Shaping a nanobody against a ribonuclease P protein

A tyrosine on a helix, with an alanine and a leucine one turn along, was the landmark of the site we'll be looking at. The target was the ribonuclease P protein component from a Rhodospirillaceae bacterium, and the binder was a nanobody of 119 residues. Every structure and every change in binding here was computed, not measured.

The target sequence was: MPQTALISVLKKRSEFTAVSAVRKRFVTPGFIMQIAPRDPSLTPPIAYGLTTSKKMVSNLAVDRNRARRRLRALVQEYLPALGAPHTNYVFLARKEILSLPHATLRQDLEKAIQRLKL

The starting nanobody was: QVQLVESGGGLVQAGGSLRLSCAASGSLFGPNGYGWYRQAPGKQRELVATIFSSGHIFYADSVKGRFTISRDNAKNTVYLQMNSLKPEDTAVYYCRHLFNEGGILVAYWGQGTQVTVSS

In silico complex, binder last:
Amino acid sequence: MPQTALISVLKKRSEFTAVSAVRKRFVTPGFIMQIAPRDPSLTPPIAYGLTTSKKMVSNLAVDRNRARRRLRALVQEYLPALGAPHTNYVFLARKEILSLPHATLRQDLEKAIQRLKL
Amino acid sequence: QVQLVESGGGLVQAGGSLRLSCAASGSLFGPNGYGWYRQAPGKQRELVATIFSSGHIFYADSVKGRFTISRDNAKNTVYLQMNSLKPEDTAVYYCRHLFNEGGILVAYWGQGTQVTVSS
């Protein structure tokens, strides 16, 4: 039993494409959350991926890097406990993540996870 | 070698209350988070309540207003006060403590305590 990791990170482009193809998403001001089934044999049972883009966030790399860091911190803190088992999550950053309070982002994430089901 | 021991389970009539506790021993460091999960026969383990390292508390919708999670960091102990119990709350309840071990969050699970709510 892996006791050292609670969630894993999606690494392959095909994994991101597979999640997008399910077309289940929840939009918040700071991010969009997409979900898809995860192979029940995989450990850990939850995985996530992050996406930042010029179009959705900023032409400036410093802004995209900050958006990614803020989104990663949010997801890593809350998703291991809140996420549904056997689920792949993809989070797409939106520019508002750069200015929204952490408490707002947390509340939005909690709502997204509770409302969006496979 | 961290060990978690749940206690406080039992049989109770619907509408009744129970208080669960879970203490950690053998840890070199305090936990980074506490949680209660439950598993009914034939169902997947589900989150009931958690306290994050920030102190923020989350409850599953099914238990909001009825259950209260709390902690005593000095004793590495988490509690779950369960009020207005329903038969659907019947499950084995597991505590989970998160520890930061070398920069990696590690979950330790208790062995479980049975809660049975009769109608």
């Amino acid at each position: 039993m892996p006791q050292t990791a609670l969630i894993s990170v999606l690494k392959k482009r095909s994994e991101f494409t597979a999640v997008s193809a399910v077309r289940k998403r929840f939009v918040t001001p700071g991010f969009i959350m997409q979900i898809a089934p995860r192979d029940p044999s995989l450990t850990p049972p939850i995985a996530y991926g992050l996406t930042t883009s010029k179009k959705m966030v900023s032409n400036l790399a410093v802004d995209r890097n900050r958006a990614r860091r803020r989104l990663r911190a949010l997801v890593q803190e809350y998703l291991p406990a809140l996420g549904a088992p056997h689920t792949n999550y993809v989070f797409l950053a939106r520019k508002e993540i750069l200015s929204l309070p952490h408490a707002t982002l947390r509340q939005d994430l909690e709502k997204a996870i509770q409302r969006l089901k496979l | 070698q961290v060990q978690l021991v749940e206690s406080g389970g039992g049989l109770v009539q619907a509408g009744g209350s129970l208080r669960l506790s879970c203490a950690a021993s053998g840890s070199l460091f305090g936990p980074n988070g506490y949680g209660w999960y439950r598993q009914a026969p034939g169902k997947q383990r589900e989150l009931v309540a958690t306290i994050f390292s920030s102190g923020h508390i989350f409850y599953a919708d099914s238990v909001k207003g009825r259950f209260t999670i709390s902690r005593d960091n000095a004793k590495n102990t988490v509690y779950l006060q369960m009020n207005s119990l329903k038969p659907e709350d019947t499950a084995v309840y597991y505590c989970r403590h998160l520890f930061n071990e070398g920069g990696i969050l590690v979950a330790y699970w208790g062995q479980g305590t049975q809660v049975t709510v009769s109608s």

I number residues sequentially along each chain, without an antibody scheme. In the starting model, the binder's CDR2 loop covered the target's Tyr78, Ala81 and Leu82 and reached a second helix bearing Arg106, Glu110 and Gln114. CDR3 lay beside the target's N-terminal tail. All mutations were in the binder, and each design was made from and compared with the best so far, which I call the parent sequence.

The first design had serine in place of Thr50, which grazed the target's Ala81, and tryptophan in place of Phe52, which rested on its Tyr78, Ala81 and Leu82. Against the parent sequence, predicted binding was far weaker. No reliable pose emerged. The larger ring may have fitted the helix poorly, though the serine could share the blame.

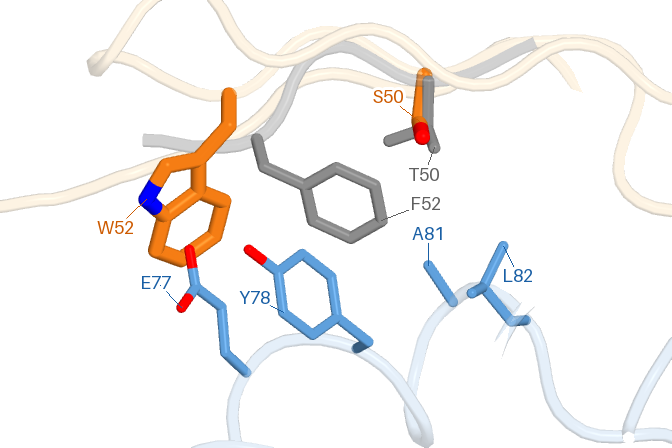
Tryptophan in place of Phe52 and serine in place of Thr50, with old side chains gray, new ones orange, and target Glu77, Tyr78, Ala81 and Leu82 blue. Each close-up shows one of several predicted models, with close polar atoms joined by dashes; a bond that most other predictions lack is treated as absent in the text.

Next came aspartate in place of Phe58, which lay against target Leu82, Glu110 and Gln114, and leucine in place of Tyr108, which brushed target Gln3. When modeled, the pair appeared to impair binding, and the binder's placement became uncertain. Losing a ring beside a leucine and adding an acid beside a glutamate were both plausible costs.

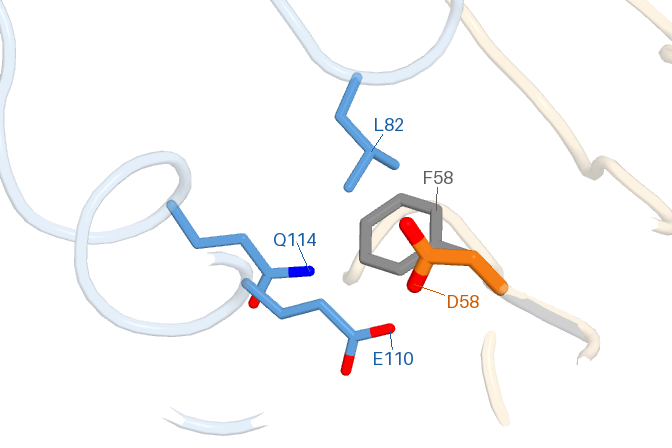
Aspartate in place of Phe58, with target Leu82, Glu110 and Gln114.

Another design changed both rings that met target Leu82, with histidine in place of Phe52 and lysine in place of Phe58. It was predicted to bind much more loosely. There was no trustworthy structure, but polar side chains probably made poor cover for this hydrophobic patch.

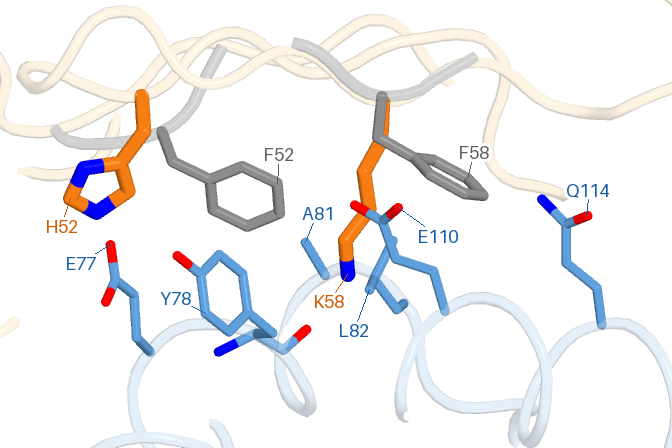
Histidine in place of Phe52 and lysine in place of Phe58, with target Tyr78, Leu82 and Glu110.

Serine in place of Phe52, the ring on target Tyr78, came with glycine in place of Leu98, which touched target Leu6. The computed verdict was an impaired binder, with no settled pose. Both mutations removed nonpolar bulk, perhaps leaving gaps at helix and tail.

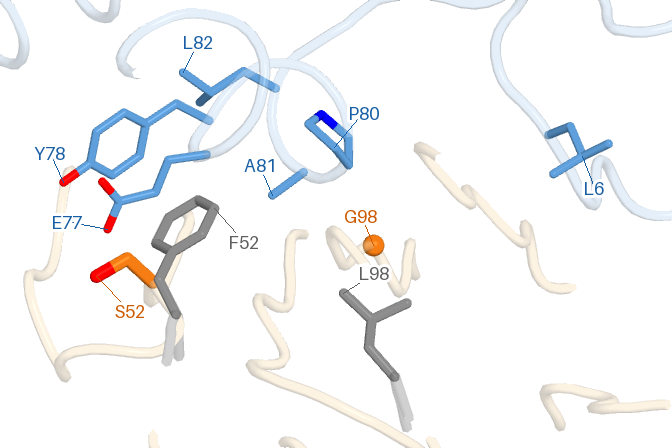
Serine in place of Phe52 and glycine in place of Leu98, with target Leu6, Tyr78 and Ala81.

Then came tyrosine in place of Phe58, beside target Leu82 and Glu110, and threonine in place of Val106, which leaned on target Gln3. Together they were predicted to be detrimental to binding, and the complex was poorly defined. Each introduced a hydroxyl, which may have been costly to bury.

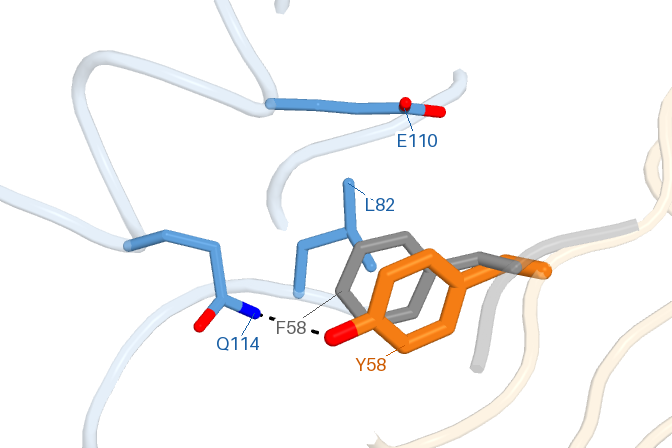
Tyrosine in place of Phe58, with target Leu82, Glu110 and Gln114.

Alanine in place of Ser53, which had no lasting contact, accompanied tyrosine in place of Leu98, the neighbor of target Leu6. The computed outcome was about flat, so the parent sequence stayed. Tyr98 kept the Leu6 contact, suggesting room for a ring. The binder's Ser54 gained a hydrogen bond to target Glu77, and its Leu105 gained packing and a backbone hydrogen bond with target Leu6. Why these brought no benefit was unclear.

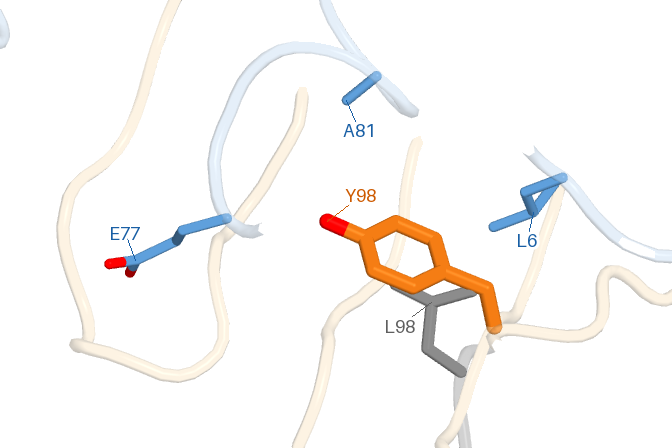
Tyrosine in place of Leu98, with target Leu6, Glu77 and Ala81.

The next design had tyrosine in place of Asn32, a CDR1 residue without a steady partner, and lysine in place of Leu105, which skimmed target Thr4, Ala5 and Leu6. Against the parent sequence, predicted binding was far stronger, and both mutations were carried forward. Tyr32 lightly touched target Gln76, Glu77 and Pro80. Lys105 hydrogen-bonded to target Leu6, backbone to backbone, and lay against target Gln76 and Pro80. Its long side chain may have helped bridge tail and helix, but neither mutation was tested alone.

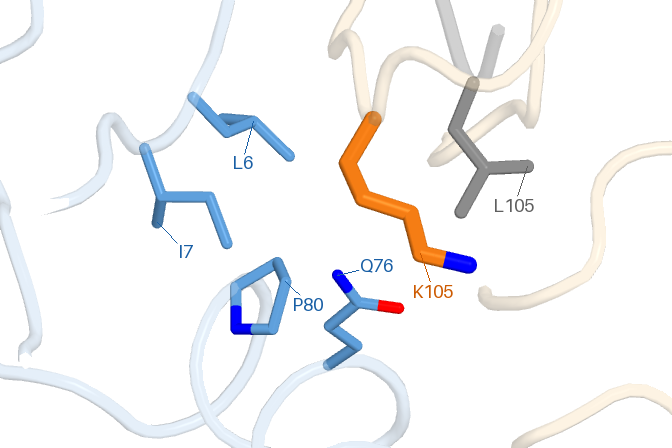
Lysine in place of Leu105, with target Leu6, Ile7, Gln76 and Pro80.

On this new parent sequence came leucine in place of Phe52, which met target Tyr78 and Ala81, and glycine in place of Arg96, which hydrogen-bonded to the backbone of target Pro80. In the model, this appeared to impair binding severely, leaving no dependable pose. The lost ring, the lost hydrogen bond or a floppier CDR3 could each have contributed.

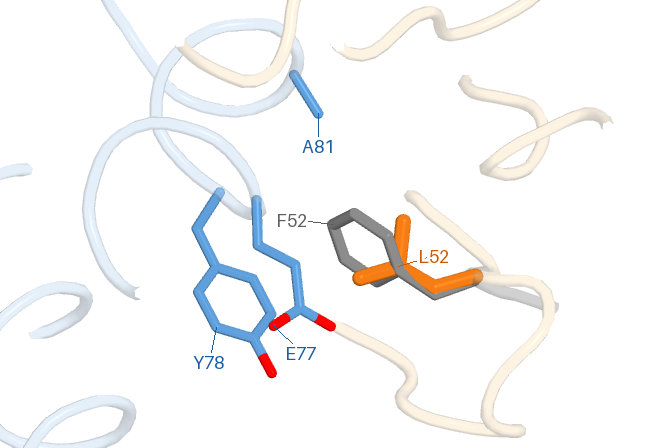
Leucine in place of Phe52, with target Glu77, Tyr78 and Ala81.

Leucine in place of Phe52 was also paired with leucine in place of Phe58, changing the rings on target Tyr78 and Leu82, respectively. This design was expected to bind much more loosely, and it could not be placed with confidence. Since leucine is also hydrophobic, I inferred that ring shape or size mattered at one position or both.

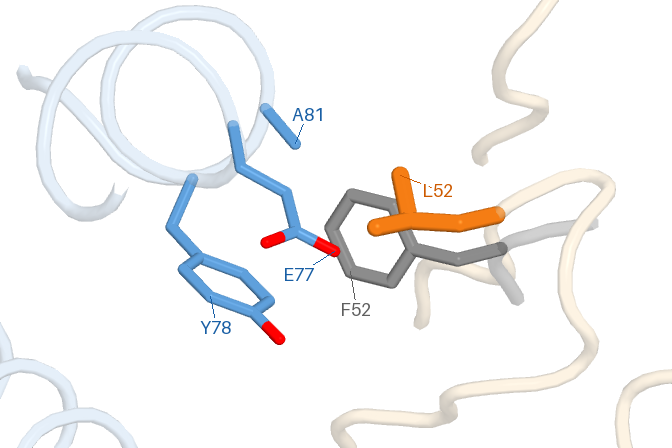
Leucine in place of Phe52, beside target Glu77, Tyr78 and Ala81.

Alanine in place of Phe52, over target Tyr78 and Ala81, came with proline in place of Lys105, the backbone partner of target Leu6. The predicted verdict was a greatly impaired binder, without a clear pose. Proline has no backbone NH to donate and might have disrupted that pairing, while alanine offered the helix little surface.

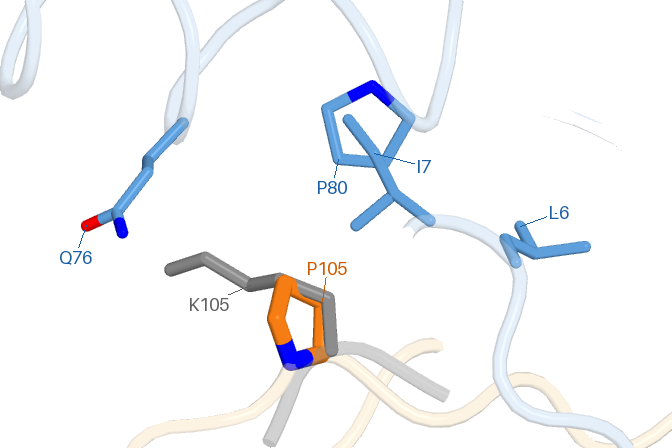
Proline in place of Lys105, with target Leu6, Ile7, Gln76 and Pro80.

Then came proline in place of Phe52, again at target Tyr78 and Ala81, and methionine in place of Phe58, at target Leu82 and Glu110. Applied together, they were predicted to be highly detrimental to binding. No convincing complex formed. Both rings were gone, and proline may also have distorted CDR2.

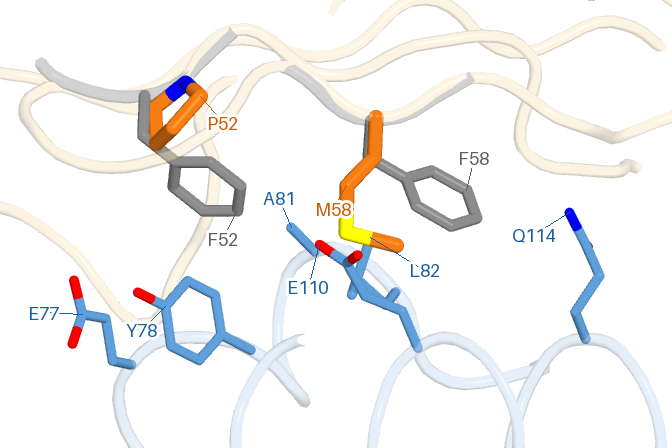
Proline in place of Phe52 and methionine in place of Phe58, with target Tyr78, Leu82 and Glu110.

In CDR3, glutamine in place of Val106 accompanied serine in place of Tyr108. Both old residues touched target Gln3, and the valine also met target Thr4. The computed outcome was strongly negative for binding, with the pose unresolved. Possibly the tail needed more nonpolar surface to lie on.

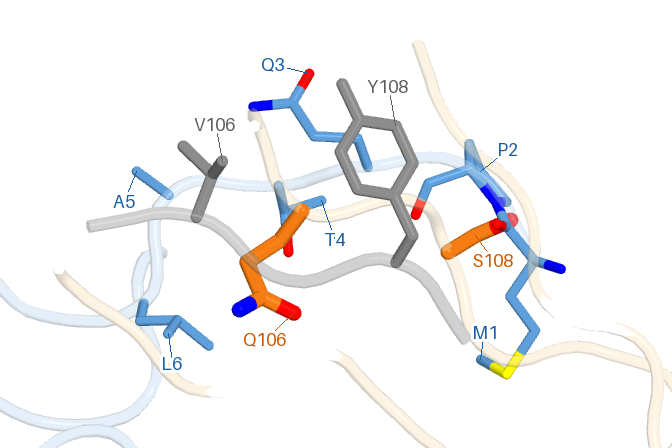
Glutamine in place of Val106 and serine in place of Tyr108, with target Met1 through Leu6.

Another design had methionine in place of His56, which hydrogen-bonded to target Arg106 and Glu110, and asparagine in place of Tyr108, which rested on target Gln3. Predicted binding was far weaker than for the parent sequence, and the geometry was uncertain. Methionine could not reproduce the histidine's hydrogen bonds, although losing the tyrosine may have mattered too.

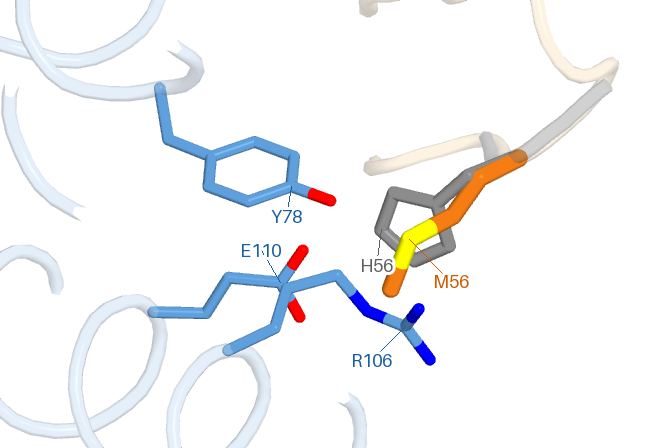
Methionine in place of His56, with target Tyr78, Arg106 and Glu110.

A single mutation put phenylalanine in place of Ala107, which sat against target Leu6 and shared a backbone hydrogen bond with target Thr4. As modeled, it appeared to impair binding greatly. No reliable pose remained, perhaps because backbones this close left no room for a ring.

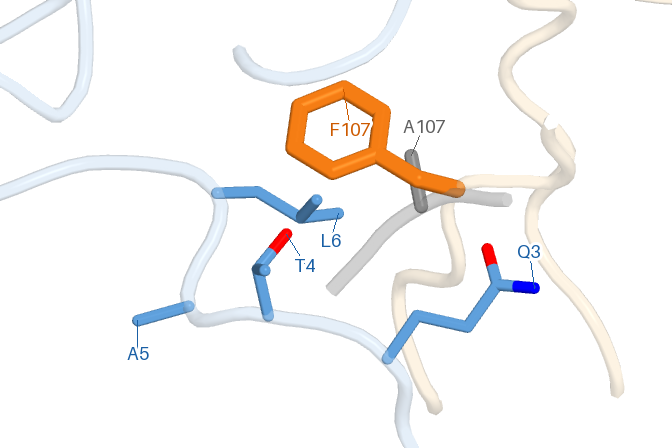
Phenylalanine in place of Ala107, with target Gln3 through Leu6.

Proline in place of Phe58, the ring against target Leu82 and Glu110, also came alone. This design was predicted to bind much more loosely. Yet proline touched the same residues, and the binder's His56 gained packing against target Glu110, so the contacts did not explain the loss. A smaller buried surface or backbone strain might have.

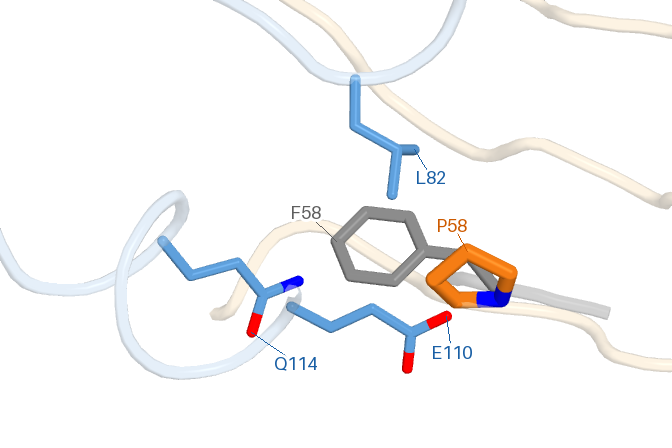
Proline in place of Phe58, with target Leu82, Glu110 and Gln114.

Glutamate in place of Leu98, now against target Ala81, came with aspartate in place of Glu101, which grazed target Gln3. The computed verdict was a much poorer binder. Asp101 still grazed Gln3, and the binder's Glu98 and Arg96 met target Leu6. Target Glu77 gained a hydrogen bond from the binder's Ser53 and a salt bridge with its Lys105. The cost of putting a charge in nonpolar surroundings may have outweighed these additions.

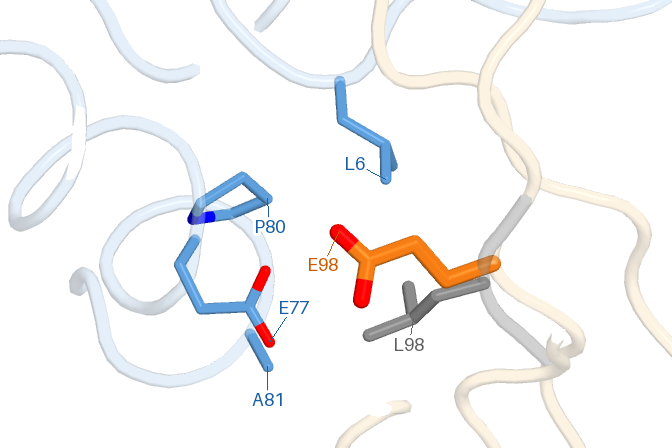
Glutamate in place of Leu98, with target Leu6, Glu77, Pro80 and Ala81.

Next came alanine in place of Gly33, which had no stable contact, and tryptophan in place of Ile104, which only brushed target Ala5. The pair was predicted to be highly beneficial for binding, and both entered the parent sequence. Trp104 lay against target Met1, Pro2 and Ala5, Ala33 just reached target Ala81, and the binder's Leu98 picked up target Pro80. The broad indole plausibly gave the tail a platform, though alanine may also have steadied CDR1.

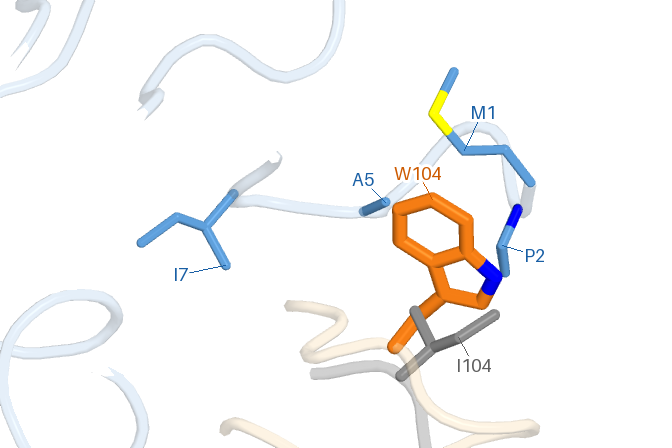
Tryptophan in place of Ile104, with target Met1, Pro2, Ala5 and Ile7.

Isoleucine in place of Leu98 altered a side chain lying among target Leu6, Pro80 and Ala81. The computed outcome was positive for binding, and the mutation was kept. Ile98 retained Leu6 and Ala81, while the binder's Tyr32 settled onto target Pro80 and Ala81, and its His56 lost the hydrogen bond to target Arg106. Branching nearer the backbone may have let the neighbors fit better while keeping the position nonpolar.

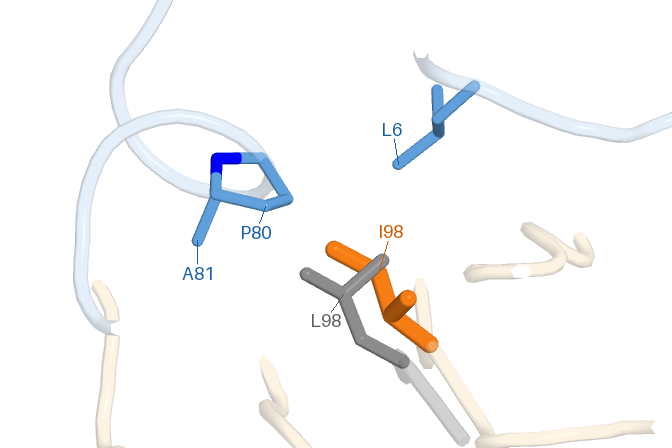
Isoleucine in place of Leu98, with target Leu6, Pro80 and Ala81.

Leucine in place of Arg96, now hydrogen-bonded to the backbone of target Ala81, came with methionine in place of Trp104, which covered target Met1, Pro2 and Ala5. Against the parent sequence, predicted binding was weaker, and neither was kept. Leu96 found no steady partner, and Met104 merely grazed Ala5. The binder's Val106 shifted from target Pro2 and Thr4 to Gln3, which its Tyr108 also met, and its Lys105 lost target Ile7. Losing either the hydrogen bond or the indole could have been responsible.

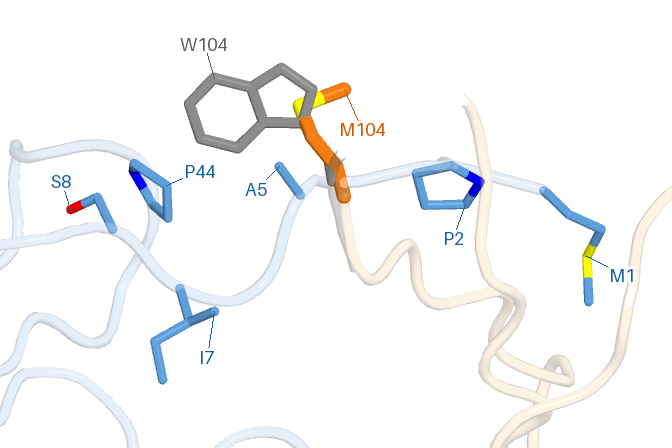
Methionine in place of Trp104, with target Met1, Pro2, Ala5 and Ile7.

The best design therefore carried Tyr32, Ala33, Ile98, Trp104 and Lys105. It was predicted to bind far better than the start, with a confidently modeled interface.

Its sequence was: QVQLVESGGGLVQAGGSLRLSCAASGSLFGPYAYGWYRQAPGKQRELVATIFSSGHIFYADSVKGRFTISRDNAKNTVYLQMNSLKPEDTAVYYCRHIFNEGGWKVAYWGQGTQVTVSS

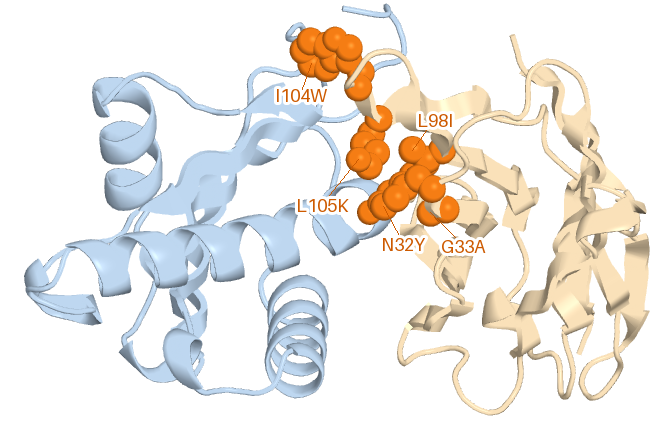
The final complex, with the target pale blue, the binder pale orange, and side chains that differ from the start as orange spheres.

So what did this target want? Over its Tyr78, Ala81 and Leu82, the predictions favored phenylalanine at binder positions 52 and 58, although position 52 was never changed alone. Around them they favored hydrogen-bonding side chains: the binder's His56 for target Glu110, Arg96 for the backbone of target Ala81, and Tyr32 for the backbone of target Glu77. Between helix and tail, binder position 98 did best with nonpolar isoleucine.

Along the target's tail, the predictions favored a broad aromatic at binder position 104, a long lysine at 105, valine at 106 and a small alanine at 107, with the backbones of 105 and 107 paired to target Leu6 and Thr4. They disfavored replacing the CDR2 rings, putting proline at the contacts, placing an acid at 98 and crowding 107. Most mutations came in pairs, so the firmest of these predicted lessons were isoleucine at 98, no proline at 58 and no bulky ring at 107.